The target is the ribonuclease VapC from Bacteroidota, possibly a single domain of it.

Target sequence: MSDERVLVDTNVLIHQINGDAAIEKLLQGKKVHISFITEVELLSFPGYTVEERAAVKAWLKEFVISDVNAGIKTIAIDLRSRYHLKLADAFVAATAAHWHIPLITQDKHFRKLKGEVELREV

Starting nanobody (VHH), numbered sequentially along the chain: QVQLQESGGGLVQAGGSLRLSCAASGNTSDIFIMGWYRQAPGKEREFVAGILSRYTFYADSVKGRFTISRDNAKNTVYLQMNSLKPEDTAVYYCAAGTFGRPSEYWGQGTQVTVSS

This is the structural model for those sequences.
């Protein structure tokens, strides 16, 4: 059996940490990807103690983090223009589209992208 | 709104043990990190222990003696305090942080008193 790759948004990660059983089961055995957007969001909180920031960094090493590249930028420009997406959402969707992997999300704003990205709504 | 309720504090002899609990209720789906702080009389509140996912971290003064754990099904964190010293006497506060945290939630505190 091949390992399935999935991309998750920040809210799905937070619910995984809280022990949501459906999310834990959905992600088990899969290679979990996140956009660089999610990494920036999680590490940019200015009030972390040294210990807290180190723990977040250690936790993020469990995921495959996709940095931006020219292909992702091209797709993000297209999706943002055609669907009027917020910049962060455009990069998340473009990352999933670029790598041809499903986006797991609880955010209804991605529904308009069903022809562009494989969505798995939770 | 997240509410945090500590329990398990009390009076204990030096060398003894206590287990503190912190139950989270309300809109808990956004909780990202949880932990314990303490404040002794005349001192500033200080970090004791924290947990994020499976990662635990501790102040140097309690390493090897205190253990934090979390029961996700109950939205509850625990602080197992072993080999207690008079210097551990303080009000212990549970804290929770949400992602992007413009507000940090705190419990009311529970008194721990360690006598010699």
């Amino acid at each position: 059996m091949s390992d399935e790759r999935v991309l998750v948004d920040t809210n799905v990660l937070i619910h995984q940490i809280n022990g949501d059983a459906a999310i834990e089961k959905l992600l088990q055995g899969k290679k979990v990807h996140i956009s660089f957007i999610t990494e920036v969001e999680l590490l940019s909180f200015p009030g972390y103690t040294v210990e807290e920031r180190a723990a977040v960094k250690a936790w993020l090493k469990e995921f495959v983090i996709s940095d931006v590249n020219a292909g992702i930028k091209t797709i993000a420009i297209d999706l943002r223009s055609r669907y009027h997406l917020k910049l962060a959402d455009a990069f998340v969707a473009a990352t999933a589209a670029h790598w041809h992997i499903p986006l797991i999300t609880q955010d209804k704003h991605f529904r308009k992208l069903k022809g562009e990205v494989e969505l798995r709504e939770v | 709104q997240v509410q945090l309720q500590e329990s398990g504090g009390g009076l204990v002899q030096a060398g003894g043990s206590l287990r503190l609990s912190c139950a989270a209720s309300g809109n808990t789906s956004d909780i990202f990190i949880m932990g314990w702080y303490r404040q002794a009389p005349g001192k500033e509140r200080e970090f004791v222990a924290g947990i994020l996912s499976r990662y635990t971290f501790y102040a140097d003064s309690v390493k090897g003696r205190f253990t934090i754990s979390r029961d996700n099904a109950k939205n509850t964190v625990y602080l197992q305090m072993n080999s207690l010293k008079p210097e551990d006497t303080a009000v212990y506060y549970c804290a929770a942080g949400t992602f992007g945290r413009p507000s940090e939630y705190w419990g009311q505190g529970t008194q721990v008193t360690v006598s010699s």

All structures and effects described here are predictions, and none rests on a binding measurement.

The first variant carries F57S in CDR2, where the binder's phenylalanine lies against target E51, E52 and A55. Relative to the starting design, which serves as the initial reference, the result is a large predicted loss. The complex can no longer be modelled with confidence. Serine is probably too small and polar to cover the alanine and the aliphatic stems of the glutamates.

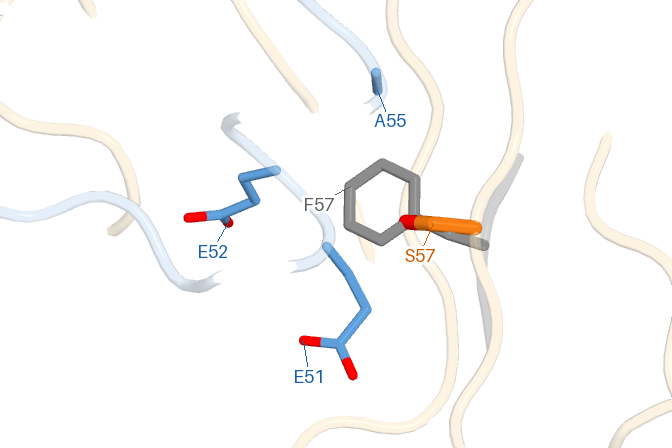
F57S is shown with target E51, E52 and A55, with the old side chain in gray, the new one in orange and target residues in blue. Only one of the repeated predictions is pictured each time, with dashes for its possible hydrogen bonds; a bond that most other predictions lack is treated as absent in the text.

Also in CDR2, L52I and R54G are made together. Binder L52 rests on target V56 and W59, while R54 forms a salt bridge with target E62. The pair is predicted to be neutral, and the reference stays. I52 keeps V56 but leaves W59, which binder S53 now packs against and hydrogen-bonds to. G54 has no stable partner, and binder F99 loses target T10. The salt bridge appears dispensable, although opposing effects could be cancelling.

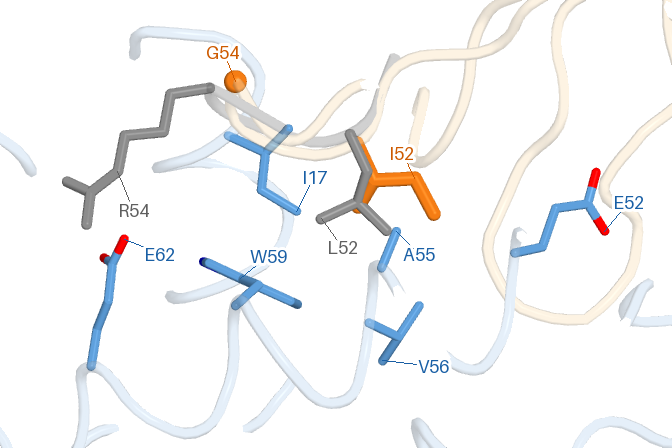
L52I and R54G are shown with target I17, E52, A55, V56, W59 and E62.

S29H alters a CDR1 residue whose backbone hydrogen-bonds to target N18. The prediction is essentially unchanged, and the serine is retained. Histidine makes the same bond, as might be expected of a main-chain interaction.

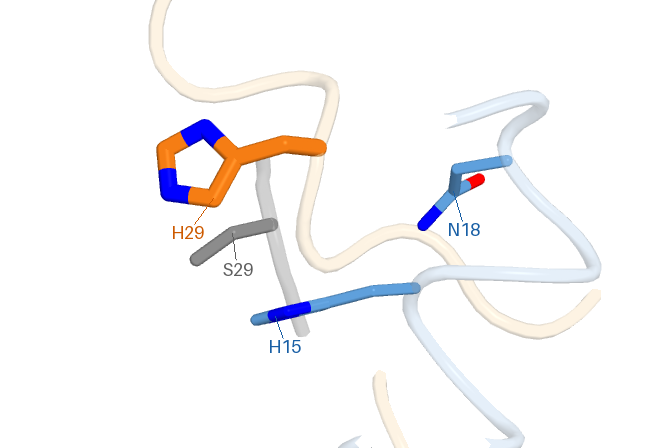
S29H appears beside target H15 and N18.

L52V shortens the binder leucine that touches target V56 and W59. There is no appreciable predicted change, so the reference stands. Valine reaches only V56, but binder S53 settles against W59 and binder Y55 against target A55, perhaps making up the difference.

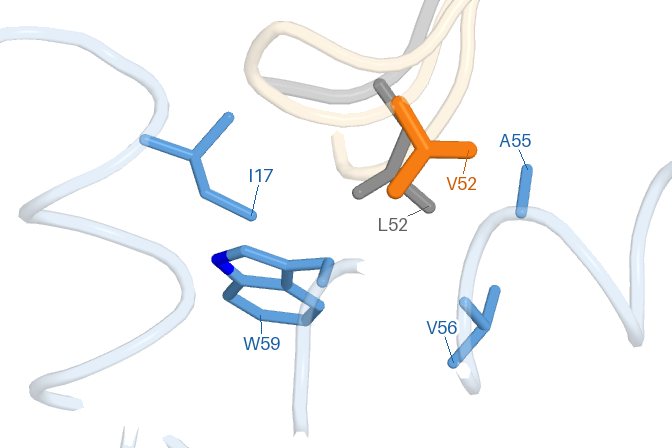
L52V is drawn with target I17, A55, V56 and W59.

D30L replaces a CDR1 aspartate that only grazes target I14 and N18. It yields a predicted gain and becomes the reference. The leucine packs against target I14 and H15, and framework F47 picks up target T49. Added nonpolar contact plausibly outweighs the loss of hydrogen bonds from the binder's T28 backbone to N18 and from its Y55 to the target's A58 backbone.

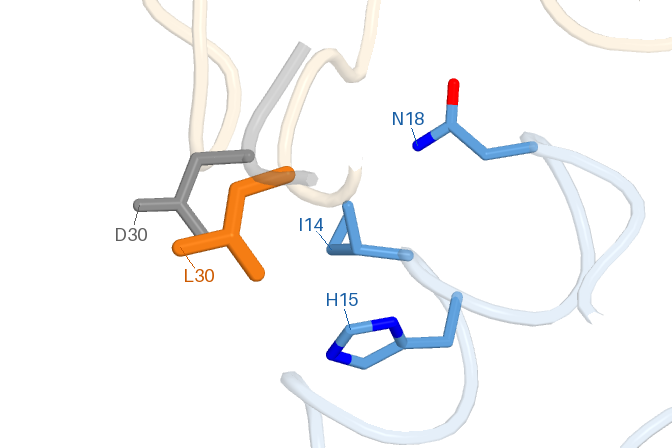
D30L is shown with target I14, H15 and N18.

The next variant combines I31T and S53R. The backbone of binder I31 hydrogen-bonds to target N18, and S53 sits against target I17. A predicted loss follows, and neither substitution is kept. The binder shifts position, leaving T31 without a lasting contact and R53 on target W59. Binder F99 gains I17, but S29 loses its bond to N18 and F32 leaves target I14 and L42. This loosening of CDR1 may explain the loss, which cannot be assigned to either substitution alone.

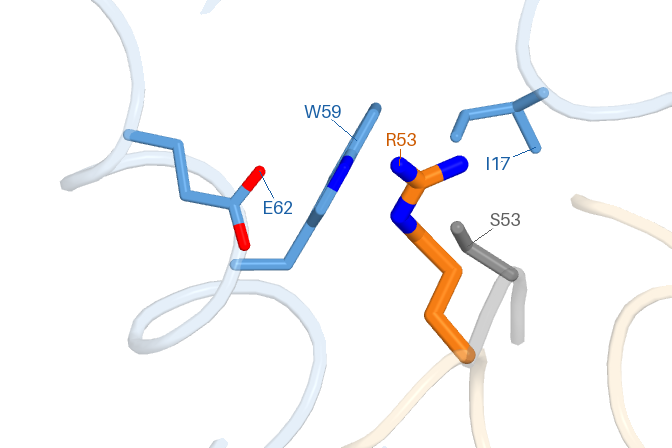
S53R is drawn with target I17, W59 and E62.

F57N puts an amide in place of the binder ring covering target E51, E52 and A55. The predicted loss is large, and phenylalanine stays. As with serine, no reliable binding mode emerges, suggesting that a small polar group cannot replace the ring's broad surface.

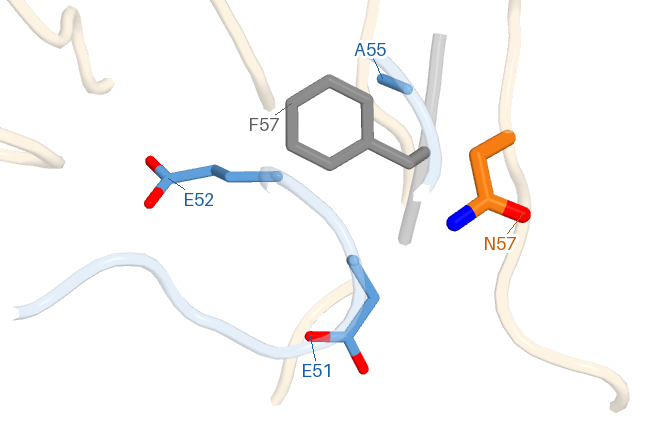
F57N appears with target E51, E52 and A55.

F32Y adds a hydroxyl to the CDR1 ring that sits among target I14, I17, L42, V56 and W59. Against the L30-containing reference this is a predicted loss, and it is set aside. Tyrosine hydrogen-bonds to target Y48 but keeps only I17 of the former partners. Binder L52 gains I17, while binder F47, R70 and R101 lose target T49, N18 and F45, respectively. The new bond apparently does not repay the lost packing.

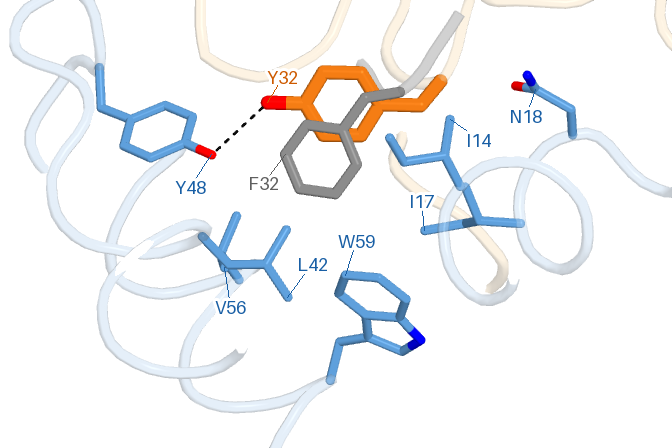
F32Y is shown among target I14, I17, N18, L42, Y48, V56 and W59.

L52V is now made in the L30 background, where binder L52 still contacts target V56 and W59. This time the outcome is a predicted loss, and leucine remains. Valine holds both partners, and binder S53, Y55 and N72 add contacts. However, framework Y37 loses its hydrogen bond to target E52, and F47 leaves target T49 and E51. The cost may therefore arise away from the substituted site.

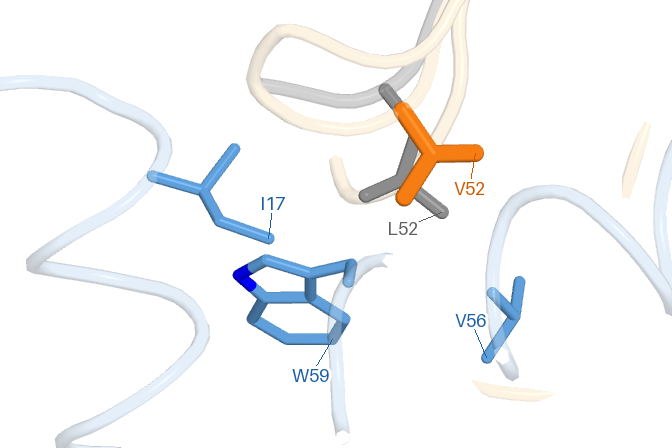
L52V is drawn beside target I17, V56 and W59.

L30D and G97I are introduced together. The former restores aspartate where the binder's leucine packs on target I14 and H15, and the latter replaces a CDR3 glycine with no consistent target contact. The variant shows a large predicted gain and is adopted as the reference. D30 is only marginally in contact, whereas I97 packs against target F45 and Y48. Binder I33 also gains Y48, and S103 and E104 gain F45, while R101 and P102 lose contact with this aromatic pair. Because the variant differs from the starting design only by G97I, its advantage over that design belongs to the isoleucine, which probably supplies nonpolar surface for the target's rings.

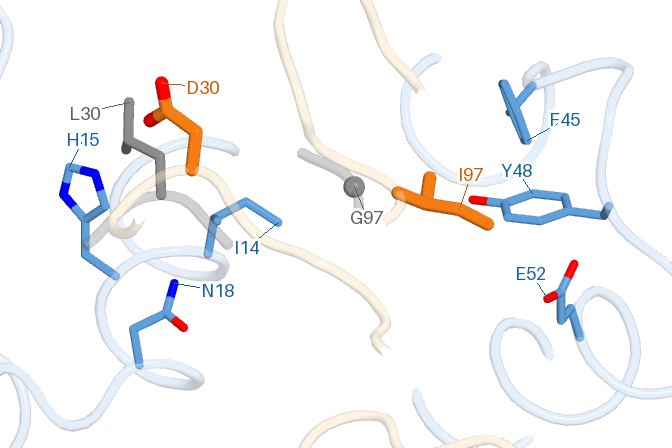
L30D and G97I are shown with target I14, H15, N18, F45, Y48 and E52.

F57Y preserves the binder's aromatic ring over target E51, E52 and A55 and adds a hydroxyl. A loss is predicted, leaving the reference in place. Tyrosine touches the same residues, so the contacts do not explain the difference.

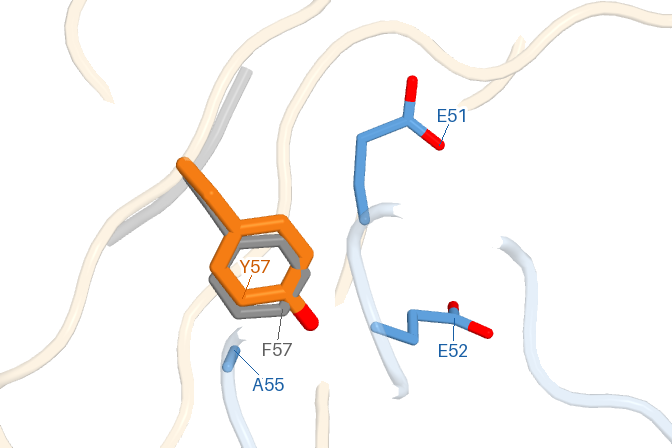
F57Y appears with target E51, E52 and A55.

F32D and Y55R exchange aromatic residues for charged ones. Binder F32 contacts target I14, I17, L42, Y48, V56 and W59, while Y55 in CDR2 packs on target A58, W59 and E62 and hydrogen-bonds to E62. Together they give a large predicted loss and are discarded. No dependable pose is obtained. Placing a carboxylate in a hydrophobic pocket is a likely cause, though this variant cannot separate the two effects.

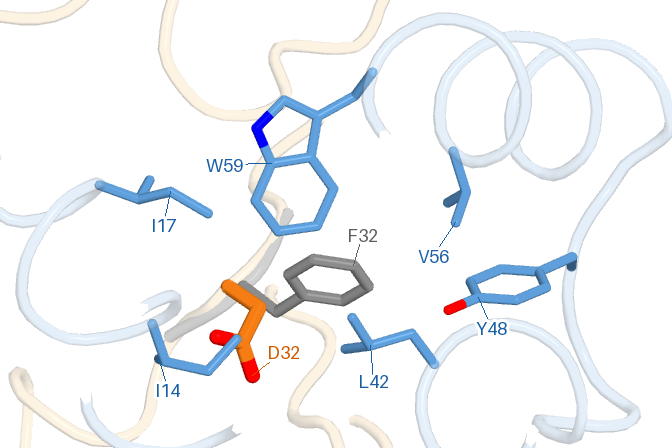
F32D, laid onto the earlier design's pose, is shown with target I14, I17, L42, Y48, V56 and W59.

F32Y is next made in the reference bearing D30 and I97, where the binder's phenylalanine touches target I14, I17, L42, Y48, V56 and W59. Here it brings a predicted gain and is carried forward. Tyrosine again hydrogen-bonds to Y48, but now also retains packing on I14, L42 and Y48. Binder D30 gains a hydrogen bond to target H15, and F99 reaches target N11. The contrast with the earlier F32Y variant suggests that the hydroxyl helps when its surroundings let the ring stay seated. Whether that depends on D30, I97 or both is unresolved.

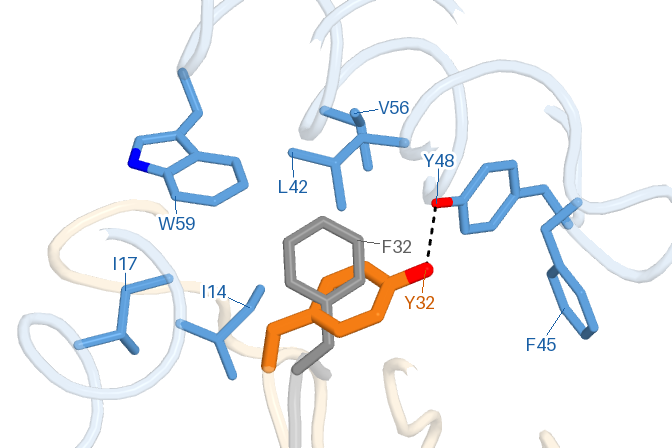
F32Y is drawn among target I14, I17, L42, F45, Y48, V56 and W59.

Y32K replaces the binder tyrosine that packs on target I14, L42 and Y48 and hydrogen-bonds to Y48. The substitution incurs a large predicted loss and is dropped. The binder cannot be placed with confidence, consistent with a pocket that disfavors charge of either sign.

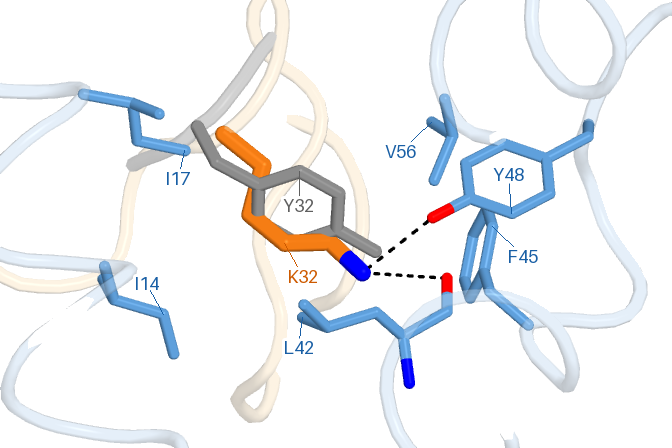
Y32K is shown with target I14, I17, L42, F45, Y48 and V56.

Y32M and I33L alter adjacent CDR1 residues. Binder Y32 contacts target I14 and L42 and is bonded to Y48, while I33 touches target Y48 and E52. The combination results in a predicted loss, and the reference is kept. Methionine packs on I14, Y48 and W59 but gives up L42 and the hydrogen bond, and L33 retains only E52. Binder D30 also loses its bond to target H15, and Y37 leaves target T49. A weaker hold on Y48 is a plausible reason, to which either substitution could contribute.

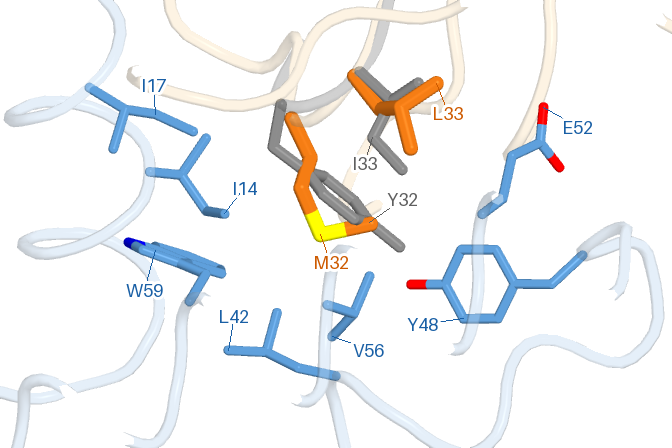
Y32M and I33L appear with target I14, I17, L42, Y48, E52, V56 and W59.

Y55R is made alone, at the binder tyrosine that lies on target A58, W59 and E62 and hydrogen-bonds to E62. Its predicted effect is negligible, and tyrosine is retained. Arginine packs on A58 and W59, hydrogen-bonds to the A58 backbone and forms a salt bridge with E62, apparently an even trade. This tolerance points to F32D as the main problem in the earlier pair, although the backgrounds differ.

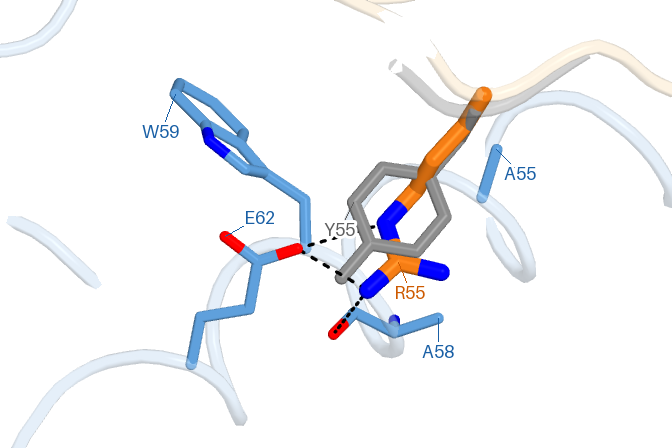
Y55R is drawn with target A55, A58, W59 and E62.

The best design overall is the starting nanobody with F32Y and G97I. It represents a large predicted gain over the start, and its interface is modelled with confidence.

Final sequence: QVQLQESGGGLVQAGGSLRLSCAASGNTSDIYIMGWYRQAPGKEREFVAGILSRYTFYADSVKGRFTISRDNAKNTVYLQMNSLKPEDTAVYYCAAITFGRPSEYWGQGTQVTVSS

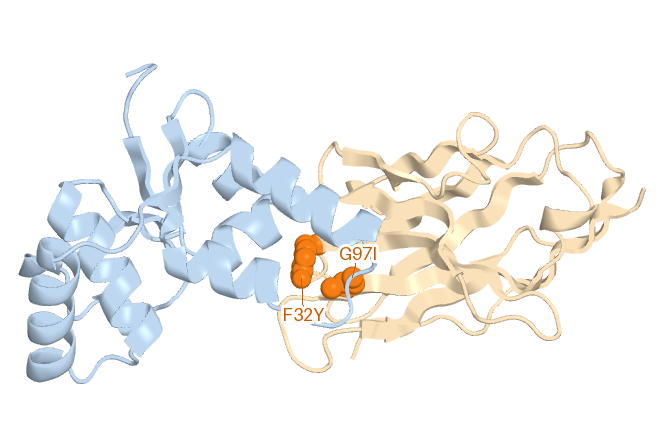
The whole final complex is shown with the target in pale blue, the binder in pale orange and the side chains that differ from the start as orange spheres.

Taken together, the predictions favor a binder that covers this target's nonpolar surfaces with well-fitting side chains. Binder position 97 benefits from isoleucine against target F45 and Y48. Position 32 favors an aromatic ring near target I14, L42 and Y48, with tyrosine preferred only in the background containing D30 and I97. Position 57 favors phenylalanine over target E51, E52 and A55, and leucine is the safer choice at position 52, against target V56 and W59. In the modelled complex, binder F99 adds packing around target T10, N11, I14 and E41, and the CDR1 backbone hydrogen-bonds to target H15 and N18.

There is more latitude at binder position 29, which accepts histidine, and near target E62, where position 55 takes tyrosine or arginine and the R54 salt bridge seems optional. The predictions argue against charge at position 32, against small polar residues or even tyrosine at position 57, and against the paired changes I31T with S53R and Y32M with I33L.